Tuning an antibody against an OmpR/PhoB-type domain

The surface this antibody covers is a patch where helices meet strands and loops. Its helical side is charged, while the rest offers mostly uncharged side chains and exposed backbone. It belongs to an OmpR/PhoB-type domain-containing protein from the Terrabacteria group.

Target sequence: MTKPFSPKELVARLRAVFRRIETATSTGSEMIRIAGLTLDVPRMRVTSELREIEELTPTEFELLATLTRQPGRVFTRAQLLDAIHGVAFESYERAIDAHIKNIRRKIEVKAGEPKYILTVYGVGYKFADK

Starting antibody Fv: VH: EVQLLESGGGLVQPGGSLRLSCAASGFTLSGYGMSWVRQAPGKGLEWVSAIFEKYGIIYYADSVKGRFTISRDNSKNTLYLQMNSLRAEDTAVYYCAKGKGQTAILDFWGQGTLVTVSS VL: DIQMTQSPSSLSASVGDRVTITCRASQSVDDQLNWYQQKPGKAPKLLIYAASKLQSGVPSRFSGSGSGTDFTLTISSLQPEDFATYYCQQLMFETKTFGQGTKVEIK

The two are predicted to dock like this:
Amino acid sequence: MTKPFSPKELVARLRAVFRRIETATSTGSEMIRIAGLTLDVPRMRVTSELREIEELTPTEFELLATLTRQPGRVFTRAQLLDAIHGVAFESYERAIDAHIKNIRRKIEVKAGEPKYILTVYGVGYKFADK
Amino acid sequence: EVQLLESGGGLVQPGGSLRLSCAASGFTLSGYGMSWVRQAPGKGLEWVSAIFEKYGIIYYADSVKGRFTISRDNSKNTLYLQMNSLRAEDTAVYYCAKGKGQTAILDFWGQGTLVTVSS
Amino acid sequence: DIQMTQSPSSLSASVGDRVTITCRASQSVDDQLNWYQQKPGKAPKLLIYAASKLQSGVPSRFSGSGSGTDFTLTISSLQPEDFATYYCQQLMFETKTFGQGTKVEIK
């Protein structure tokens, strides 16, 4: 008969639930406020002081949250992939670039001239530390 | 006034080891991404490894991963490449190159040092 | 693994010619592409970075264009010192892959 979920999908859903529980009980990680953005981590929502933000996917939100927790820190594509493995099962390192492109399209005023998520050539991605 | 001086190349047997050095002057090594690039005789360029100390990030080409180790000694302003388990296909001129800031955009290159792996 | 393919592998040209070299990536590398020049017995020299930005001290006859998978290096009026081998390099992926090179020779 049918399974309700694939094994990978089930693991990803459980990890997302555990992450939400862990975040809700953590002091100082419930909300991330940076550069005029507010990330509501338990609800996986982002809002901006400057404009309306199109809703992020769970994968996109987790990437943005990972970057914003450590502004100015450069993450490799492998590090970003590891950070989202509980949400984006079956992703590859190359998928990270597509997710960053989509996040930029949604949160940047001009995606071709990003101000939030910056590329460090030959290294990886970072959230601006200004 | 920026200078990069590679040394430590030479003839080595297959399975042997060699350590290359790259002495930097005119800039502080730790402020920049640093790379090793090699070129086999008569062939094209092949990127080998990079280190970005500010970020704690090191990259290796698949062909050398597990055999080569990039490192630096900031007190001597010197970059190193430890090469173990050398193979004939590792025969090349090895260049040390400096990045634009902490990037892999290689804006200054040393003169190269020849490594020959031959029985 | 990403493949970087340059075309042509070699070309012959005269002083004053416009020369165009292409580089094709097997996957998108966005604008993370550099161009280098190498003369025999010398180390490579950076010409263009971020697909289209001219490196300091490089003559304005060199220009780069493209993004994604297709890139072009153009020399608007070839000079005697421009006879060399040219390499593209992608920086997007961990393995900072070079193209195989394009040799520009005197006709």

Antibody residues are labelled HC for the heavy chain or LC for the light chain, and numbered sequentially along each. At the start, CDR-H3 and the light chain loops surround target Tyr121 and Gly122. CDR-H2 lies over target Val74, Thr76, Val120 and Val123, and the light chain reaches target Arg77, Arg94 and Asp97.

Each step mutates the best design so far and is compared with it. All structures and changes in binding described here are computed predictions, not measurements.

Q: What do HC Ala104Thr and LC Asp31Met do together?

A: The modelled interaction gets much weaker. HC Ala104 makes a backbone hydrogen bond with target Tyr121 and touches Gly122, while LC Asp31 hydrogen-bonds to the same tyrosine. Methionine would be a poor substitute in that bond, but the mutant cannot be placed reliably, and either mutation could be responsible.

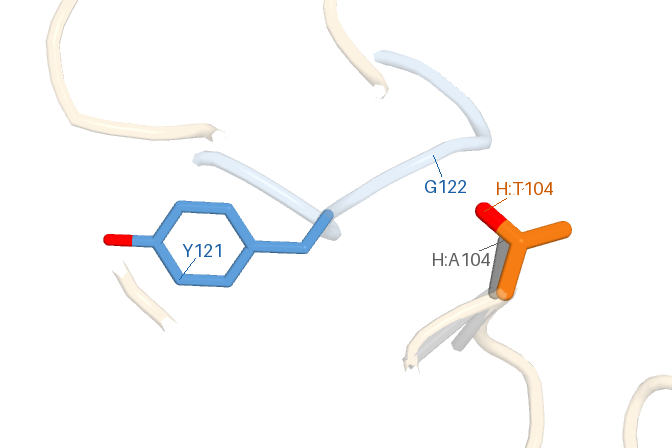
HC Ala104Thr beside target Tyr121 and Gly122, with the old side chain gray, the new one orange and target residues blue. Only one of the repeated predictions is pictured each time, with dashes for its possible hydrogen bonds; the text counts only contacts that most of the models share.

Q: How does LC Gln32Tyr fare?

A: It is far inferior by the score. The glutamine rests against target Thr119 and Tyr121 and hydrogen-bonds to the Gly122 backbone. With tyrosine, no dependable binding arrangement emerges, perhaps because the rigid ring cannot fit where the slimmer amide does.

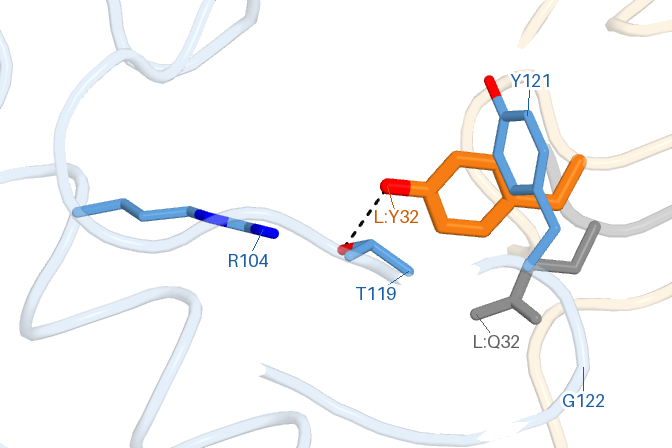
LC Gln32Tyr with target Thr119, Tyr121 and Gly122.

Q: What about HC Tyr59Asp, in CDR-H2?

A: The modelled interaction weakens. Tyrosine contacts target Thr76 and Val123 and hydrogen-bonds to the latter's backbone. A short, negative side chain may suit this spot poorly, though its placement is uncertain.

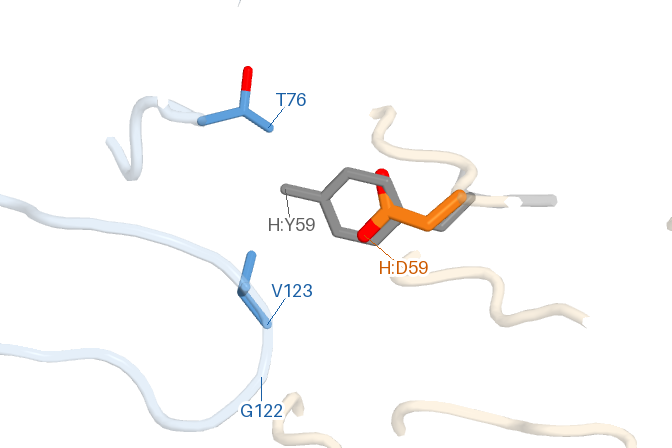
HC Tyr59Asp near target Thr76 and Val123.

Q: What follows from HC Thr103Leu with LC Asp31Glu?

A: A much weaker modelled interaction. Both original residues touch target Tyr121, the aspartate also through a hydrogen bond. Glutamate keeps the charge but adds length, and leucine adds bulk, so crowding is plausible. There is no trustworthy structure to confirm it.

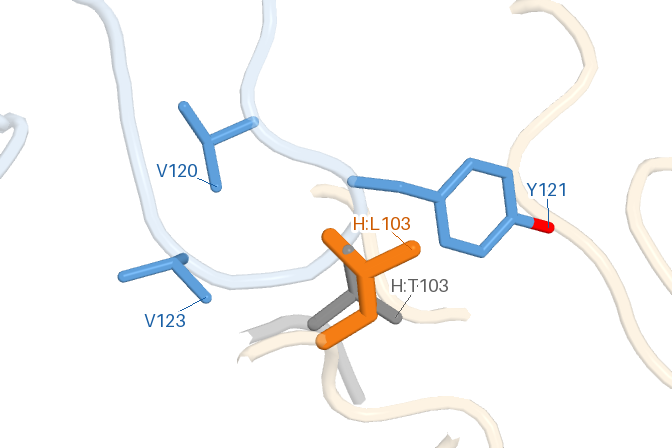
HC Thr103Leu with target Val120, Tyr121 and Val123.

Q: And LC Asp31Ser with LC Lys96Arg?

A: The pair is inferior by the score. It alters two hydrogen-bonding residues, LC Asp31 at target Tyr121 and LC Lys96 at the target Gly122 backbone. Both replacements are polar but differ in reach, which may matter. Their contacts remain unresolved.

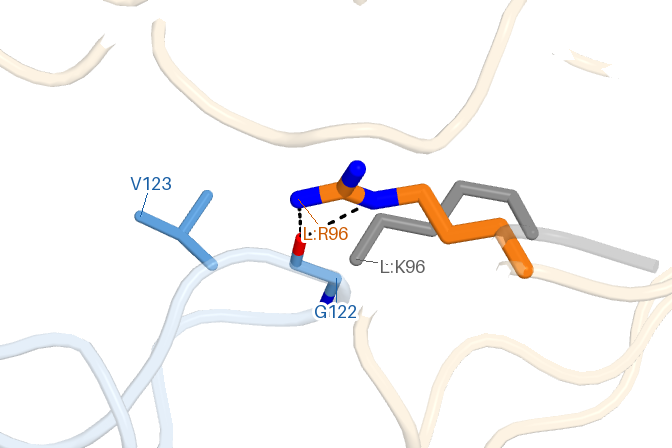
LC Lys96Arg beside target Gly122 and Val123.

Q: What does LC Met92Glu do in CDR-L3?

A: It makes the modelled interaction weaker. Methionine lies against target Asp97, and its backbone hydrogen-bonds to target Arg77. The new geometry is unclear, but placing a carboxylate beside an aspartate could cause repulsion.

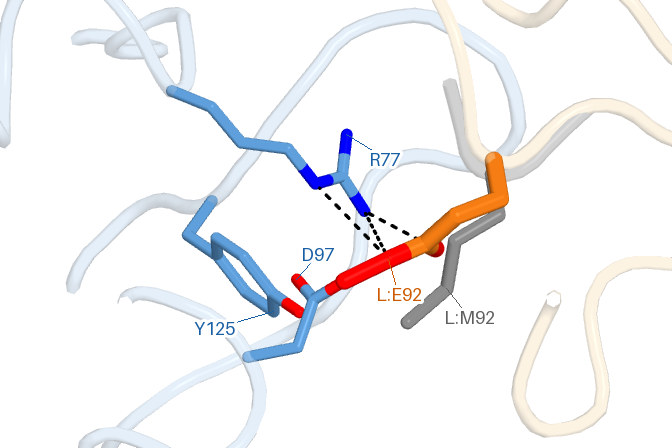
LC Met92Glu with target Arg77 and Asp97.

Q: How does HC Gln102Glu, in CDR-H3, compare?

A: The modelled interaction gets stronger, and the mutation is kept. Glutamine only grazes target Val120 and Val123, whereas glutamate settles against Val120 and forms a salt bridge with target Lys126. That charge pairing appears to outweigh the lost contacts of HC Tyr55 with target Val123 and HC Tyr59 with target Thr76.

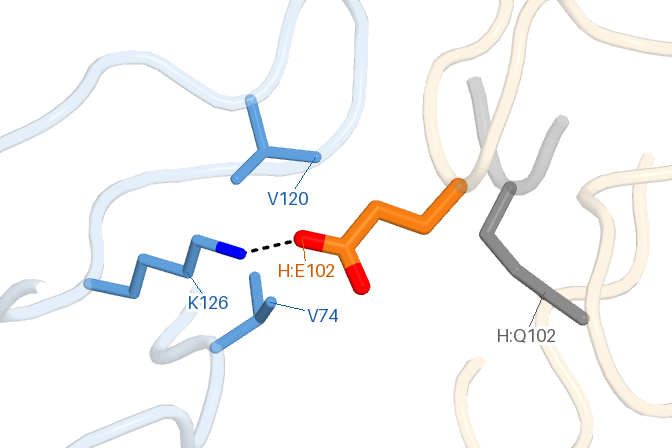
HC Gln102Glu with target Val74, Val120 and Lys126.

Q: What happens with LC Asp30Ser, in CDR-L1?

A: The result is inferior by the score. Aspartate forms a salt bridge with target Lys101, while serine makes no lasting contact. Losing that charge pair is the likely cost.

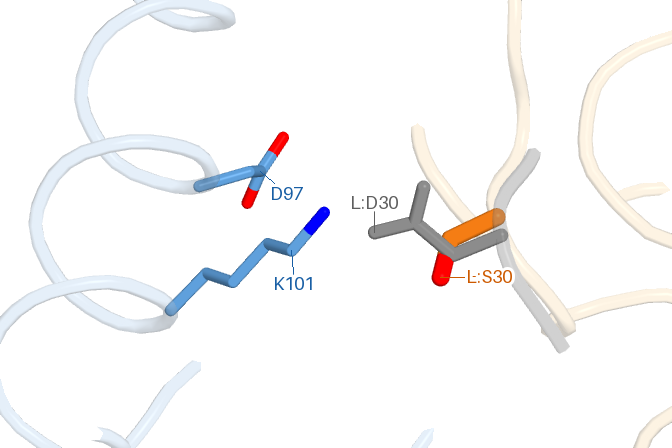
LC Asp30Ser near target Asp97 and Lys101.

Q: What is the effect of HC Ile105Val?

A: The modelled interaction gets weaker. Isoleucine presses against target Tyr121, and valine, one carbon smaller, hardly reaches it. Close packing on this ring seems to matter.

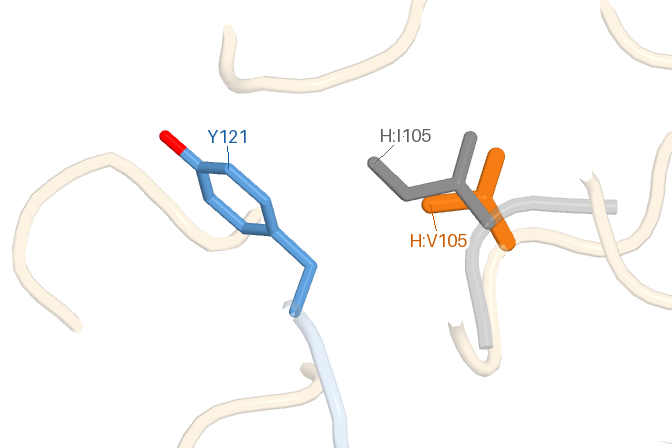
HC Ile105Val beside target Tyr121.

Q: What about HC Ile105Leu with LC Gln32Tyr?

A: This step is far inferior by the score. Both original residues contact target Tyr121, and the mutant has no reliable placement. LC Gln32Tyr was already very costly alone, so little can be learned about the leucine.

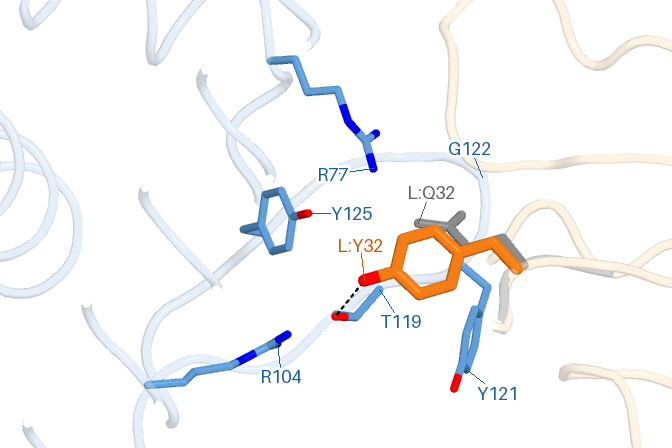
LC Gln32Tyr among target Thr119, Tyr121, Gly122 and Tyr125.

Q: How do HC Lys54Gly and LC Lys96Gln fare?

A: Together they weaken the modelled interaction. HC position 54 has no stable target contact before or after, and LC Gln96 keeps the hydrogen bond to target Gly122 but loses the packing. Elsewhere, the HC Glu102 salt bridge and the bond from LC Gln32 to target Gly122 disappear. New contacts, including a backbone bond from LC Leu91 to that glycine, apparently do not compensate.

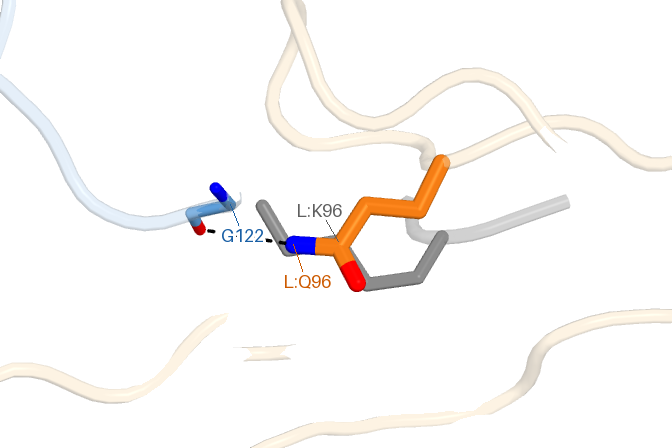
LC Lys96Gln beside target Gly122.

Q: What comes of HC Ile57His with HC Glu102Gln?

A: The modelled interaction becomes much weaker, and the complex is poorly defined. Returning to glutamine removes the charge that pairs with target Lys126, while histidine replaces a nonpolar contact with target Thr76. Both may contribute.

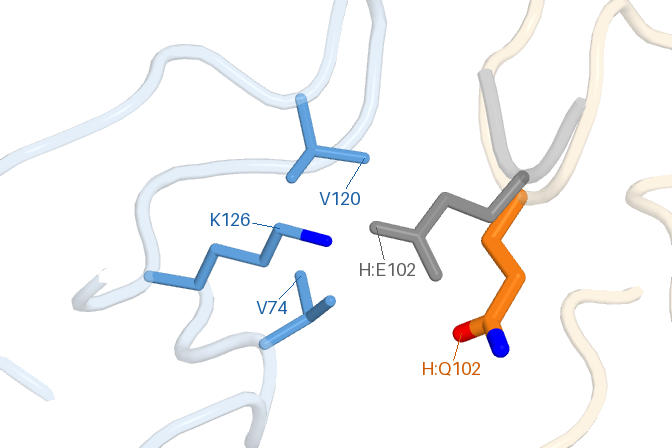
HC Glu102Gln with target Val74, Val120 and Lys126.

Q: What does HC Tyr55Phe do?

A: It leaves the modelled interaction about the same and is not kept. Tyrosine touches target Arg73 and Val74, while phenylalanine touches Val74 and Val123. The hydroxyl appears dispensable.

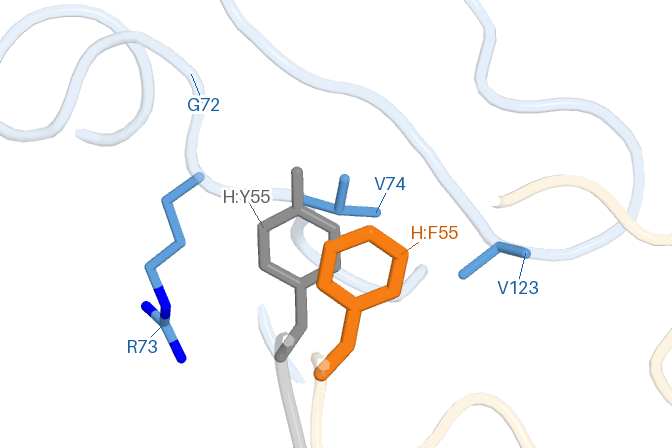
HC Tyr55Phe with target Arg73, Val74 and Val123.

Q: And HC Thr103Phe with HC Ile105Tyr?

A: The pair is inferior by the score. Both rings retain contact with target Tyr121, and HC Phe103 still touches target Val120. CDR-H2 gains contacts with target Val74 and Thr76, but LC Leu91 loses its contact with Tyr121, suggesting that the added bulk disturbs the fit around that ring.

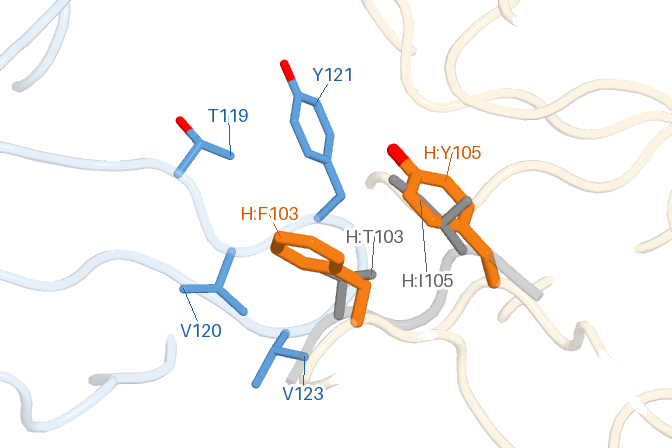
HC Thr103Phe and HC Ile105Tyr with target Val120 and Tyr121.

Q: What happens with HC Tyr55His and HC Tyr59Lys?

A: This design is superior by the score and becomes the best design so far. Histidine keeps the contacts with target Arg73 and Val74 and adds a hydrogen bond to the Val74 backbone. Lysine gives up the bond to target Val123 and only brushes Thr76. The histidine's bond may help, but neither mutation is tested alone.

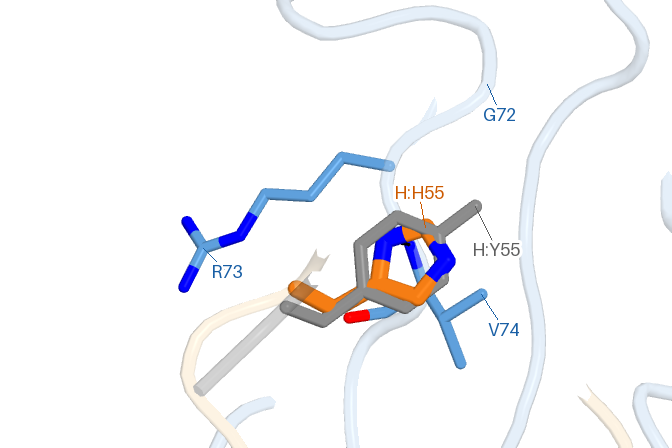
HC Tyr55His beside target Gly72, Arg73 and Val74.

Q: How does HC His55Tyr with LC Gln32Tyr compare?

A: The modelled interaction is much weaker, with no clear binding arrangement. The replaced side chains hydrogen-bond to the target backbone at Val74 and Gly122, respectively. Given its earlier results, LC Gln32Tyr could explain the drop by itself.

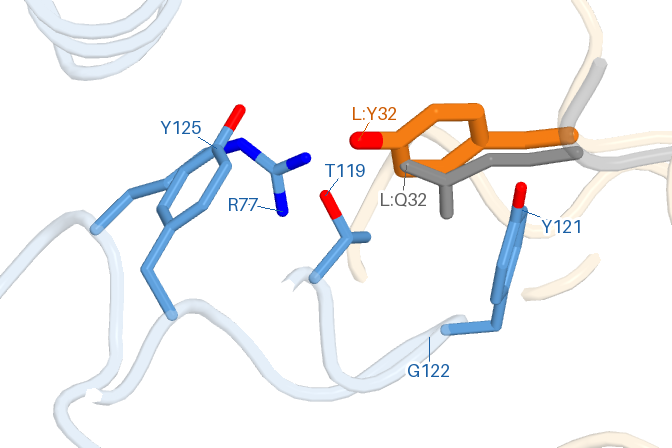
LC Gln32Tyr with target Arg77, Thr119, Tyr121 and Gly122.

Q: What is the effect of HC Ala104Leu?

A: The modelled interaction strengthens, and the mutation is kept. Leucine preserves alanine's backbone bond to target Tyr121 and its contact with Gly122. Nearby, HC His55 and HC Ile57 gain contact with target Val123, and HC Thr103 takes over from HC Glu102 at target Val120. HC His55 loses its hydrogen bond and HC Ile57 leaves target Thr76. Better nonpolar packing is possible, but these exchanges do not clearly explain the gain.

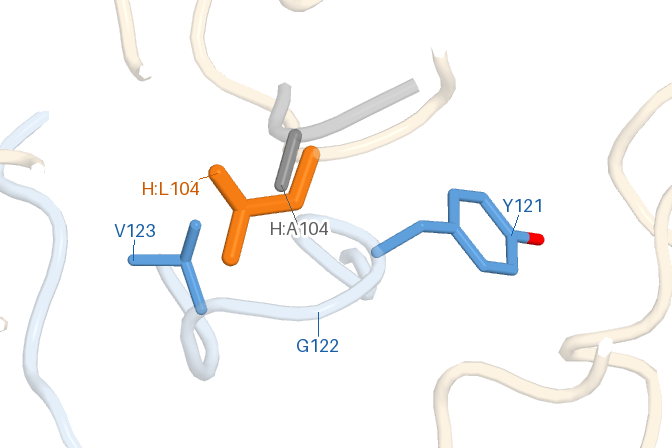
HC Ala104Leu with target Tyr121, Gly122 and Val123.

The best design overall carries HC Tyr55His, Tyr59Lys, Gln102Glu and Ala104Leu, with the light chain unchanged. It is far superior to the start by the score, and its interface is predicted with confidence.

Final sequence: VH: EVQLLESGGGLVQPGGSLRLSCAASGFTLSGYGMSWVRQAPGKGLEWVSAIFEKHGIIKYADSVKGRFTISRDNSKNTLYLQMNSLRAEDTAVYYCAKGKGETLILDFWGQGTLVTVSS VL: DIQMTQSPSSLSASVGDRVTITCRASQSVDDQLNWYQQKPGKAPKLLIYAASKLQSGVPSRFSGSGSGTDFTLTISSLQPEDFATYYCQQLMFETKTFGQGTKVEIK

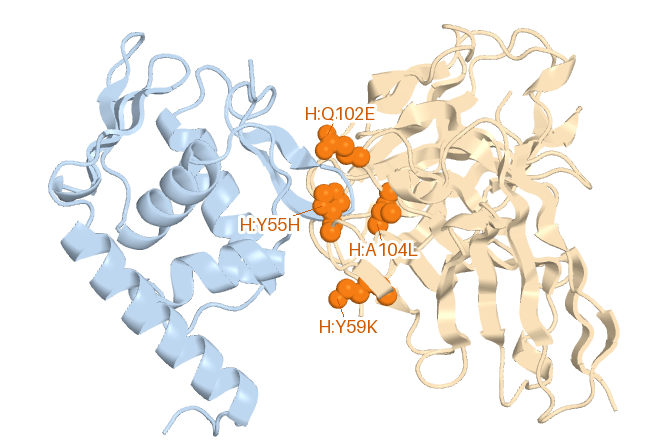
The final complex, with the target pale blue, the antibody pale orange and side chains that differ from the start as orange spheres.

The predictions favor a binder that fits closely around target Tyr121 and Gly122. HC Thr103, HC Leu104, HC Ile105, LC Ala50 and LC Leu91 supply nonaromatic packing, with leucine preferred to alanine at HC 104 and isoleucine to valine at HC 105. LC Asp31, LC Gln32 and the HC Leu104 backbone supply hydrogen bonds. Every replacement of LC Asp31 fares poorly, though always alongside another mutation.

Around this center, the predictions favor acids facing lysines: HC Glu102 at target Lys126 and LC Asp30 at target Lys101. HC Phe52, His55 and Ile57 cover the target's Val74 and Val123 patch with rings and a branched side chain. Nonpolar LC Met92 and LC Phe93 lie against target Asp97 and Arg94.

The clearest thing to avoid is tyrosine at LC 32. The predictions also disfavor paired aromatics at HC 103 and 105, aspartate at HC 59 and glutamate at LC 92. Negative charge appears to pay where a target lysine is within reach.